The starting design was a nanobody directed against an antibiotic biosynthesis monooxygenase from Pseudomonas. It sat with CDR3 reaching between the target's helices and strands, while CDR1, CDR2 and one framework residue met the neighbouring surface. Every structure and binding outcome described here came from a prediction model, and none was measured in an experiment.

Target sequence: MTIEQHLSCRARPGHEVATGTLLRRLAQVTRRAPGCLGCHLQAPSEATGAWRLTGLWISPEALWAASERPSPWLDELLREHCMTLRASTATLSRDARPAA

Starting nanobody: QVQLQESGGGTVQPGGSLKLSCSAAPEILSRVEAFGWFRQAPGQEREFVAGIILSVGSTYYADSVKGRFTISRDNAMNAVYLQMNSVKAEDTAVYYCAASRLIPGGRFSEESAYWGQGTQVTVSS

Predicted starting complex, target first:
């Protein structure tokens, strides 16, 4: 059962570089995690104002395991640099496969 | 503000059973992907006990409780439960409910999760 992960992070004013650095690190770690099928990070635009990370996981078990790995810099990101954070997951059915 | 509330703690004899409950405010449910139970005994670090991914119902357990404890949820009640069977003295602890985002490297961290206040479970003969 494939899981699609979404993360949206709006940086505190003046923290855009630090936020970007840590989110690029998160994306890199995520891409290497067992069971990750892909991970894409989009920088903020004028329309969004937020960093967006999209991950695709082969199973819920893979995401669970990857979420457990130590990441002390992630607490720093969330506490010190991120003004708002939204996160969600959704299951993908076989009928909802991407067209591409 | 109380966003998660535990209940069901108390005193139980070794070998007995106890069921803990955690209710979540509706706004929490739209922000989290998983629930978990943690426990902390005096002088010990908080440890993971059991977890559940809401979207699929997959469950996960610490080795120390496998086969004895069961995490479950009630979709209609927006509640998560921990059924504790065959309890032992070492299960004595404050039990915390947590609701968490699933961020790689970040589940149930202080910054990625909401935590309840805790409920005491005491196993005594």

Residues are numbered sequentially along each chain, not by an antibody scheme. The binder's F48, I53, Y60, L102, R107 and F108 gathered around the target's helical W64. Binder I103 and P104 reached toward target L7, L74 and Q5, binder E33 met the strand at target S88 and T89, and binder E111 formed a salt bridge with target R79. Each variant was made from, and compared with, the best design up to that point, called the parent. All substitutions were in the binder.

The first variant was S58T, at a CDR2 serine that only grazed target P60 and E61. With S58T in place, predicted binding fell. The threonine made no more contact than the serine, and nearby binder Y60 lost its packing on target E61. The added methyl group may have disturbed that neighbour without contributing anything itself.

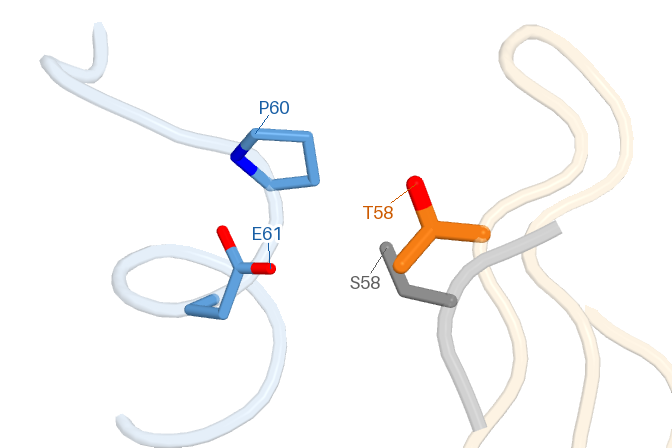
S58T beside target P60 and E61, with the old side chain in gray, the new one in orange and target residues in blue. These views use one predicted model apiece and draw its polar contacts as dashes; the discussion ignores those that don't recur across predictions.

I53E/G106V/S112T changed a CDR2 isoleucine that packed on target P60 and W64, along with two CDR3 residues in light contact, G106 with target S67 and L74, and S112 with target L78. With these substitutions, the binder was predicted to hold the target much less firmly, and no reliable bound structure emerged. A charge against a nonpolar patch or a branched side chain in place of glycine could each be costly, but their effects could not be separated.

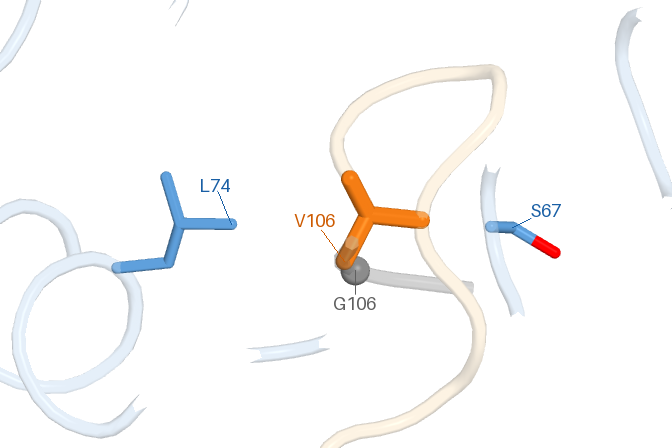
G106V with target S67 and L74.

S58T/I103S/S109E combined the CDR2 threonine with two CDR3 changes. Binder I103 had packed on target L7 and L74, and binder S109 had hydrogen-bonded to target D75. Compared with the parent, this variant produced far looser predicted binding, and the model could not place it with confidence. Plausibly, serine gave up hydrophobic packing while glutamate brought a negative charge toward an aspartate.

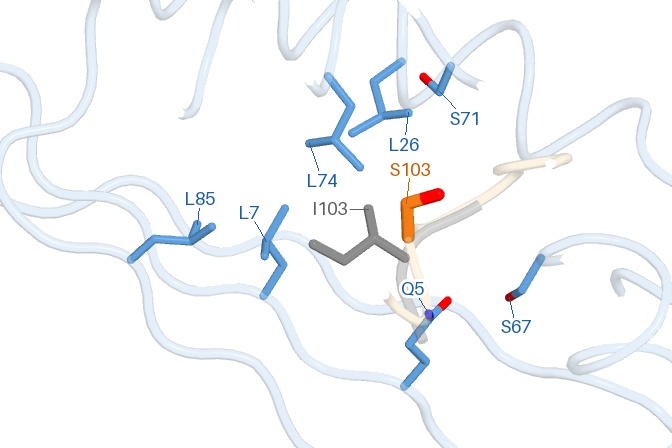
I103S among target residues including L7, L26, L74 and L85.

In E33Q/R107K, the CDR1 glutamate had hydrogen-bonded to the backbone of target S88 and T89. The CDR3 arginine had packed on target W64, S67 and E68, bonding to the backbone of the first two and forming a salt bridge with the third. Computed against the parent, the outcome was strongly positive for binding. Binder Q33 now bonded to the backbone of target A87, while K107 kept the W64 and S67 contacts but lost the salt bridge. A neutral amide, able to both donate and accept hydrogen bonds, may suit a strand's backbone better than a carboxylate, although neither change was tested alone. This variant became the parent.

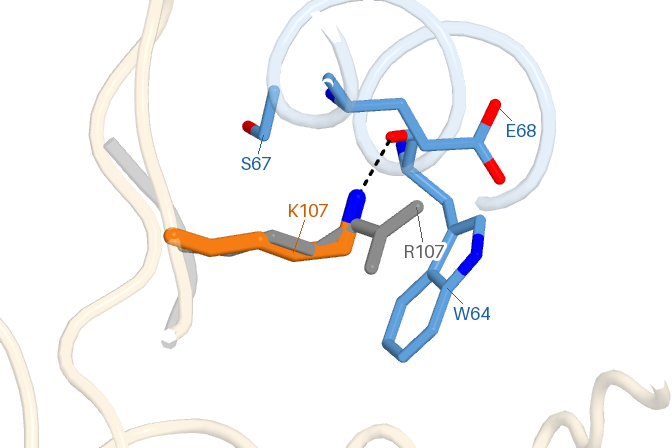
R107K with target W64, S67 and E68.

I103L replaced the isoleucine that packed on target L7 and L74 and now also made a backbone hydrogen bond to target S67. With I103L in place, predicted binding fell. Leucine kept those contacts and added target L78, and binder G106 gained a backbone bond to target S67. The contacts did not explain the loss.

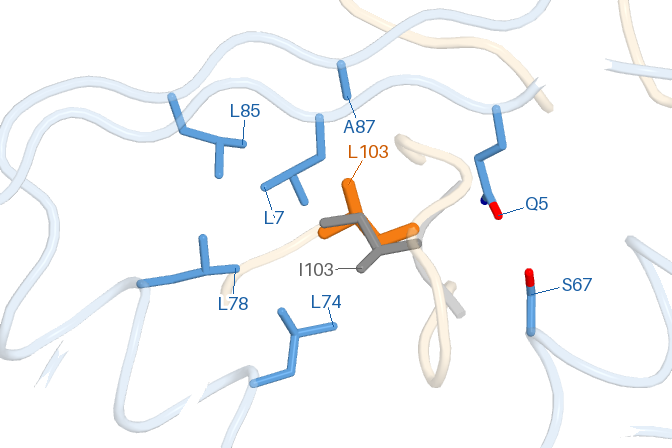
I103L among target residues including L7, S67, L74 and L78.

G106S/S112G altered two lightly engaged CDR3 residues, G106 near target S67, R69 and L74, and S112 near target D75 and L78. With this pair, the binder was expected to hold the target less firmly. Yet S106 made a backbone bond with target S67, and binder I103 and K107 reached target L26 and E68, respectively. The cost may have lain in the loop's shape, since adding or removing a glycine changes which backbone angles are comfortable.

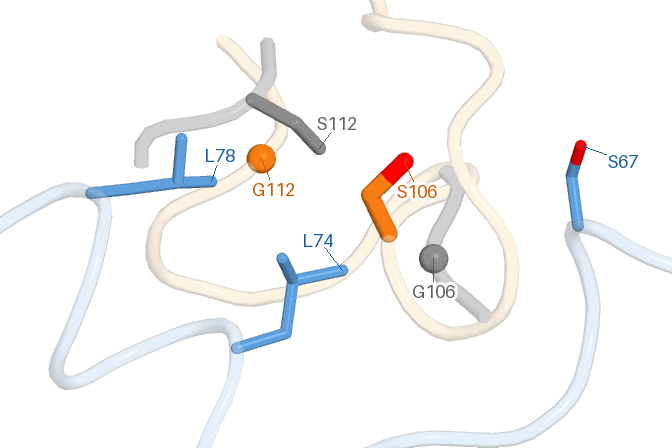
G106S and S112G with target S67, L74 and L78.

Q33E/K107R/S109G restored two starting residues and removed the hydroxyl that bonded to target D75. In the parent, Q33 bonded to the backbone of target A87, and K107 lay against target W64 and S67. The three substitutions produced looser predicted binding than the parent. Binder E33 packed on the strand without a hydrogen bond, G109 made no lasting contact, and R107 touched target E68 without a salt bridge. This fitted the earlier preference for Q33 with K107, though the change at 109 clouded the comparison.

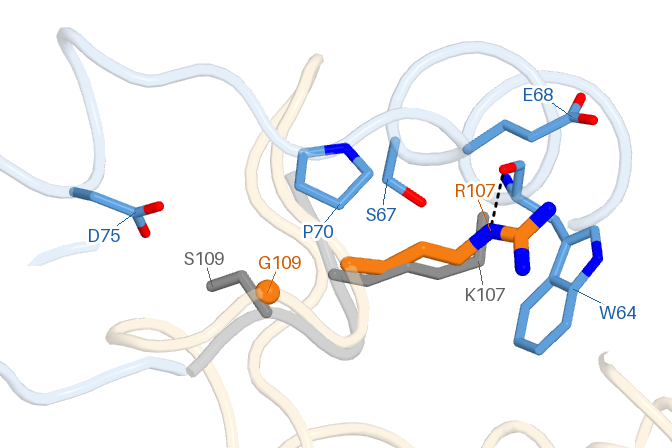
K107R and S109G with target W64, S67, E68, P70 and D75.

I103L/K107V changed both the isoleucine against target L7 and L74 and the lysine lying along target W64 and S67. The computed outcome against the parent was strongly negative for binding, with no dependable bound arrangement. Leucine alone had cost less, which suggested that short, branched valine was a poor stand-in for the long lysine, at least in this pairing.

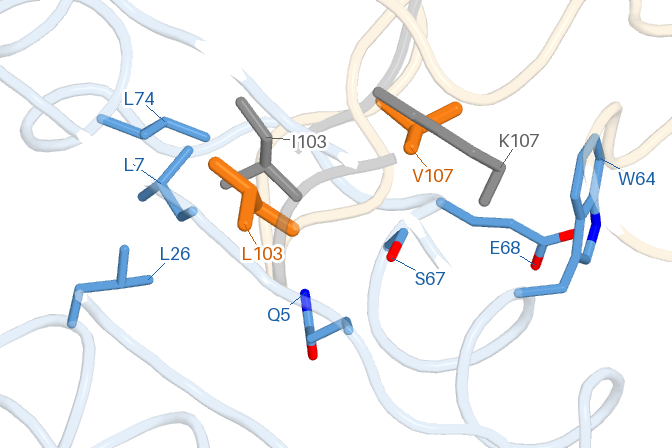
I103L and K107V with target residues including L7, W64, S67 and L74.

Y60V/S109N replaced the CDR2 tyrosine that packed on target E61 and W64, and the serine that bonded to target D75. With both in place, predicted binding fell sharply. Valine still touched target W64, now joined by binder A34, but no longer reached E61, and asparagine found no steady partner. Either the missing aromatic surface or the missing hydrogen bond could have been responsible.

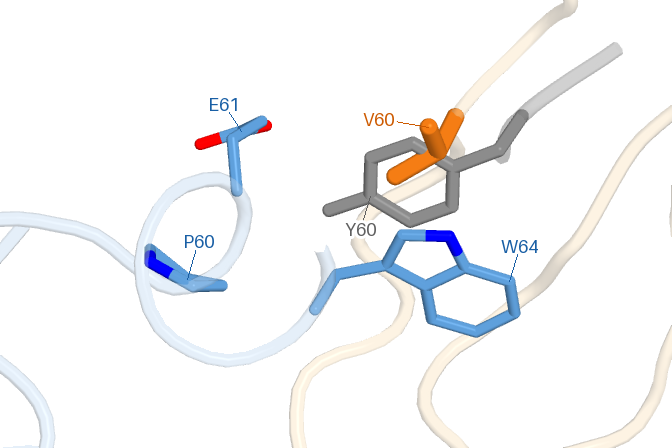
Y60V with target P60, E61 and W64.

L102I changed a CDR3 residue that packed on target L63 and hydrogen-bonded through its backbone to target Q5. With L102I, the binder was predicted to hold the target more firmly. Isoleucine kept the same contacts, and the differences appeared further along the loop. Binder K107 gained a hydrogen bond to target S67, S109 packed on target P70, and the backbone of E110 bonded to target D75, although P104 lost target T30. Branching close to the backbone may have settled the loop into a better fit. L102I was carried forward.

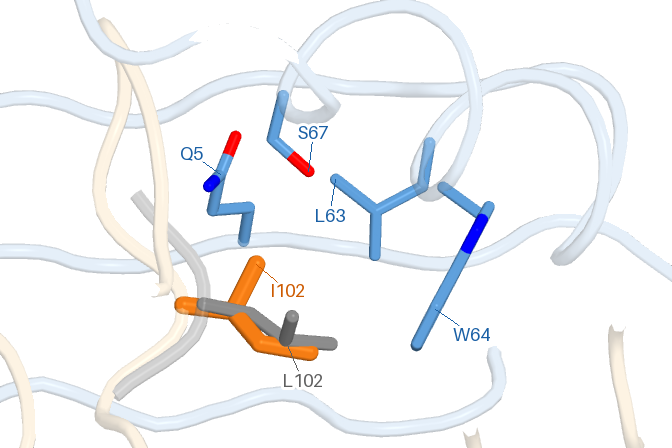
L102I with target Q5, L63, W64 and S67.

P104W put a large aromatic ring where proline packed on the target's strand residues Q5 and L53. Compared with the parent, it produced looser predicted binding. The tryptophan reached widely, touching target H6, L7, L26 and G55 among others and hydrogen-bonding to T30. However, the binder shifted, and its V56 and Y60 lost their packing on target P60 and E61. There seemed to be room for the ring, but with this loop sequence it apparently came at the expense of the fit elsewhere.

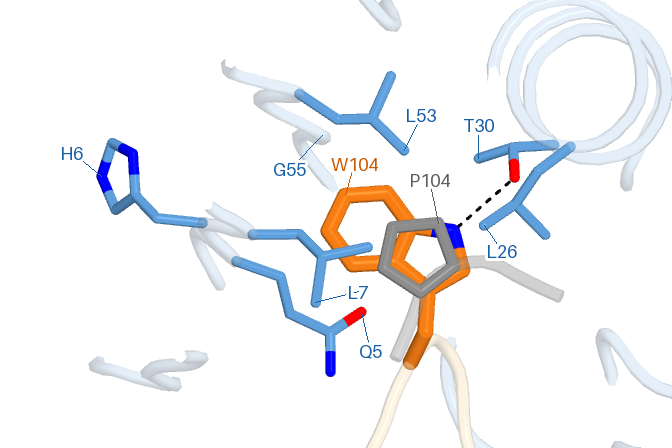
P104W with target Q5, H6, L7, L26, T30, L53 and G55.

E111R reversed the charge of a CDR3 residue that packed on target D75, L78 and R79, with a backbone bond to D75 and a salt bridge to R79. Computed against the parent, the outcome was strongly negative for binding. Arginine kept only the packing on L78 and R79, and binder I103, P104 and E110 each lost a contact. In this parent, the glutamate's bonds probably helped hold the loop in position.

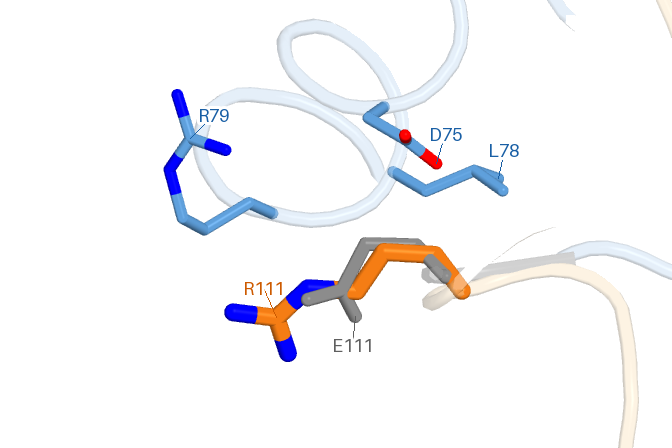
E111R with target D75, L78 and R79.

Y60I/I103N/E111M altered the tyrosine on target E61 and W64, the isoleucine now nestled among target L7, L74, L78 and L85, and the glutamate paired with target R79. With these in place, predicted binding dropped steeply. The binder moved, I60 touched only target W64, N103 left the leucines for target S67, and M111 could form no salt bridge. Polar asparagine was probably ill suited to the leucine cluster, but all three positions had lost contacts.

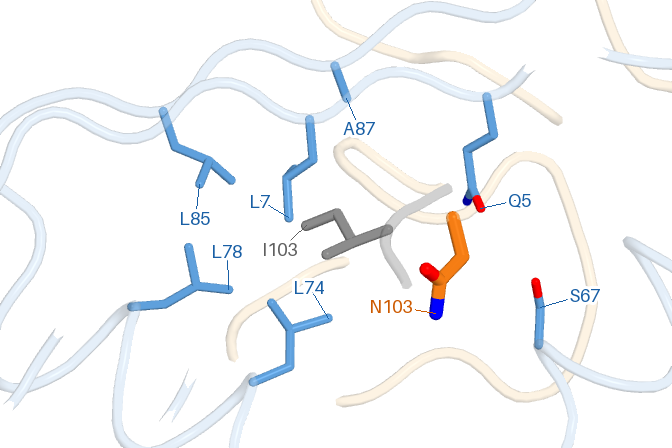
I103N with target residues including L7, S67, L74, L78 and L85.

I103L/P104W/E111R changed the isoleucine in that leucine cluster, the proline on target Q5 and L53, and the glutamate bridging to target R79. With all three, the binder was predicted to hold the target more firmly, although each had lowered predicted binding when tried alone. The loop had exchanged partners. Binder L103 took over the Q5 backbone bond and L63 packing from I102, which now lay on target L78 and L85. Binder W104 packed on target Q5, H6, L7, L26 and L53 and bonded to T30. Binder R111 packed on target D75, L78 and R79 despite the like charge of R79. The rearrangement may have let the tryptophan fit without the earlier penalty, so the gain belonged to the combination. All three were carried forward.

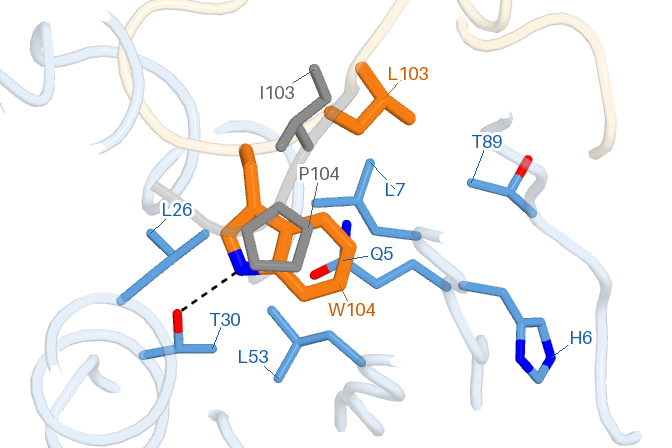
P104W and I103L with target Q5, H6, L7, L26, T30, L53 and T89.

G106A added a methyl group to a glycine whose backbone now hydrogen-bonded with that of target S67 and R69. With G106A in place, predicted binding fell. Alanine packed on target L74 but made neither bond, and binder R111 lost target D75. Glycine probably allowed a close backbone approach that even a small side chain hindered.

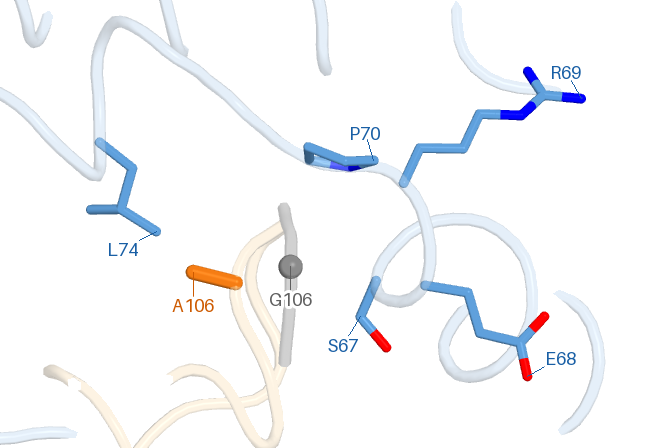
G106A with target S67, E68, R69, P70 and L74.

L103S shortened the residue that packed on target L63 and T89 and made the backbone bond to target Q5. The computed outcome against the parent was strongly negative for binding. Serine barely reached the target, the binder shifted, and its Q33 and S55 lost hydrogen bonds to target T89, though S55 found that residue's backbone instead. Leucine's nonpolar bulk appeared to anchor this part of the interface.

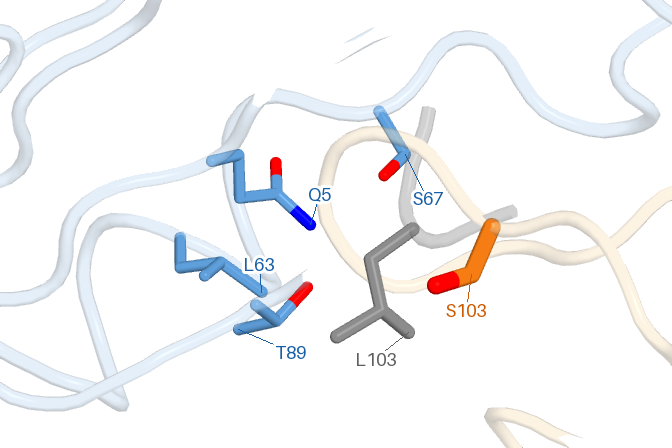
L103S with target Q5, L63, S67 and T89.

Y60R/L103Y exchanged that same leucine and the tyrosine that packed on target E61 and W64 and now bonded to the backbone of target P60. With this pair, the binder was expected to hold the target far less firmly. It shifted again, with R60 keeping only the W64 packing and Y103 only the Q5 backbone bond. Tyrosine may have been too bulky for the leucine's place, though the loss of the ring at 60 could have mattered as much.

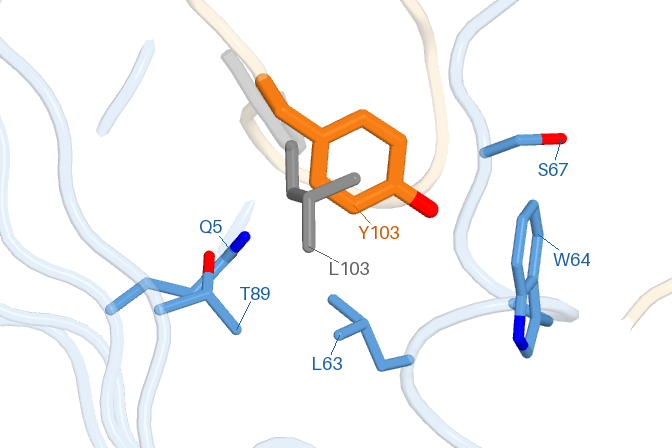
L103Y with target Q5, L63, W64, S67 and T89.

I102V/G106L/R111L changed the isoleucine on target L78 and L85, the glycine bonded to target S67 and R69, and the arginine along target D75, L78 and R79. Compared with the parent, it produced looser predicted binding. Binder V102 made only glancing contact, L106 packed on target L74 and D75 without the backbone bonds, and L111 touched only target R79. Relieving the like-charge pairing evidently did not make up for the other losses.

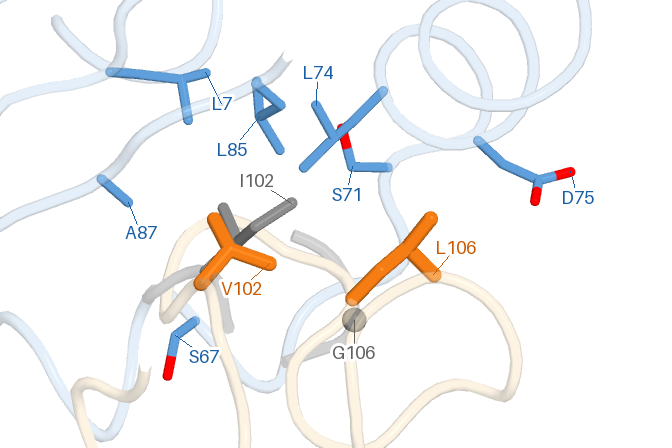
G106L and I102V with target residues including L7, S67, L74, D75 and L85.

The best design overall was therefore the starting nanobody with E33Q/L102I/I103L/P104W/K107 changes complete, that is, E33Q/L102I/I103L/P104W/R107K/E111R. It was predicted to bind far better than the start, with a confidently modelled interface.

Final nanobody: QVQLQESGGGTVQPGGSLKLSCSAAPEILSRVQAFGWFRQAPGQEREFVAGIILSVGSTYYADSVKGRFTISRDNAMNAVYLQMNSVKAEDTAVYYCAASRILWGGKFSERSAYWGQGTQVTVSS

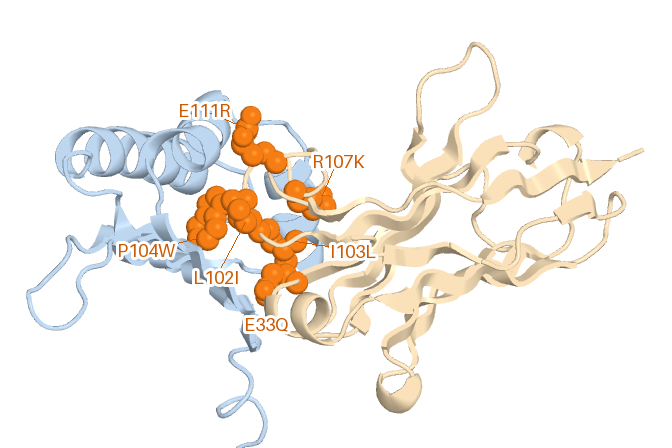
The final complex, with the target in pale blue, the binder in pale orange and the side chains that differ from the start as orange spheres.

For this target, the predictions favored a CDR3 that presented nonpolar side chains as a matched set: I102 on target L78 and L85, L103 on target L63 and T89, and W104 against target L7, L26 and L53 with a hydrogen bond to T30. Tryptophan at 104 and arginine at 111 were favored only together and alongside L103. With the earlier loop, a glutamate at 111 paired with target R79 was preferred. Target W64 remained surrounded by binder F48, I53, Y60, K107 and F108, and the favored designs had an aromatic ring at 60, a long lysine at 107 and a neutral glutamine at 33 beside the strand at target A87 to T89, although those choices were tested only in combinations. Glycine was favored at 106, where the backbone bonded to target S67 and R69. The predictions argued against any added side chain there, against small polar residues at 103, and against judging a substitution by its added contacts without checking how the rest of the loop sat.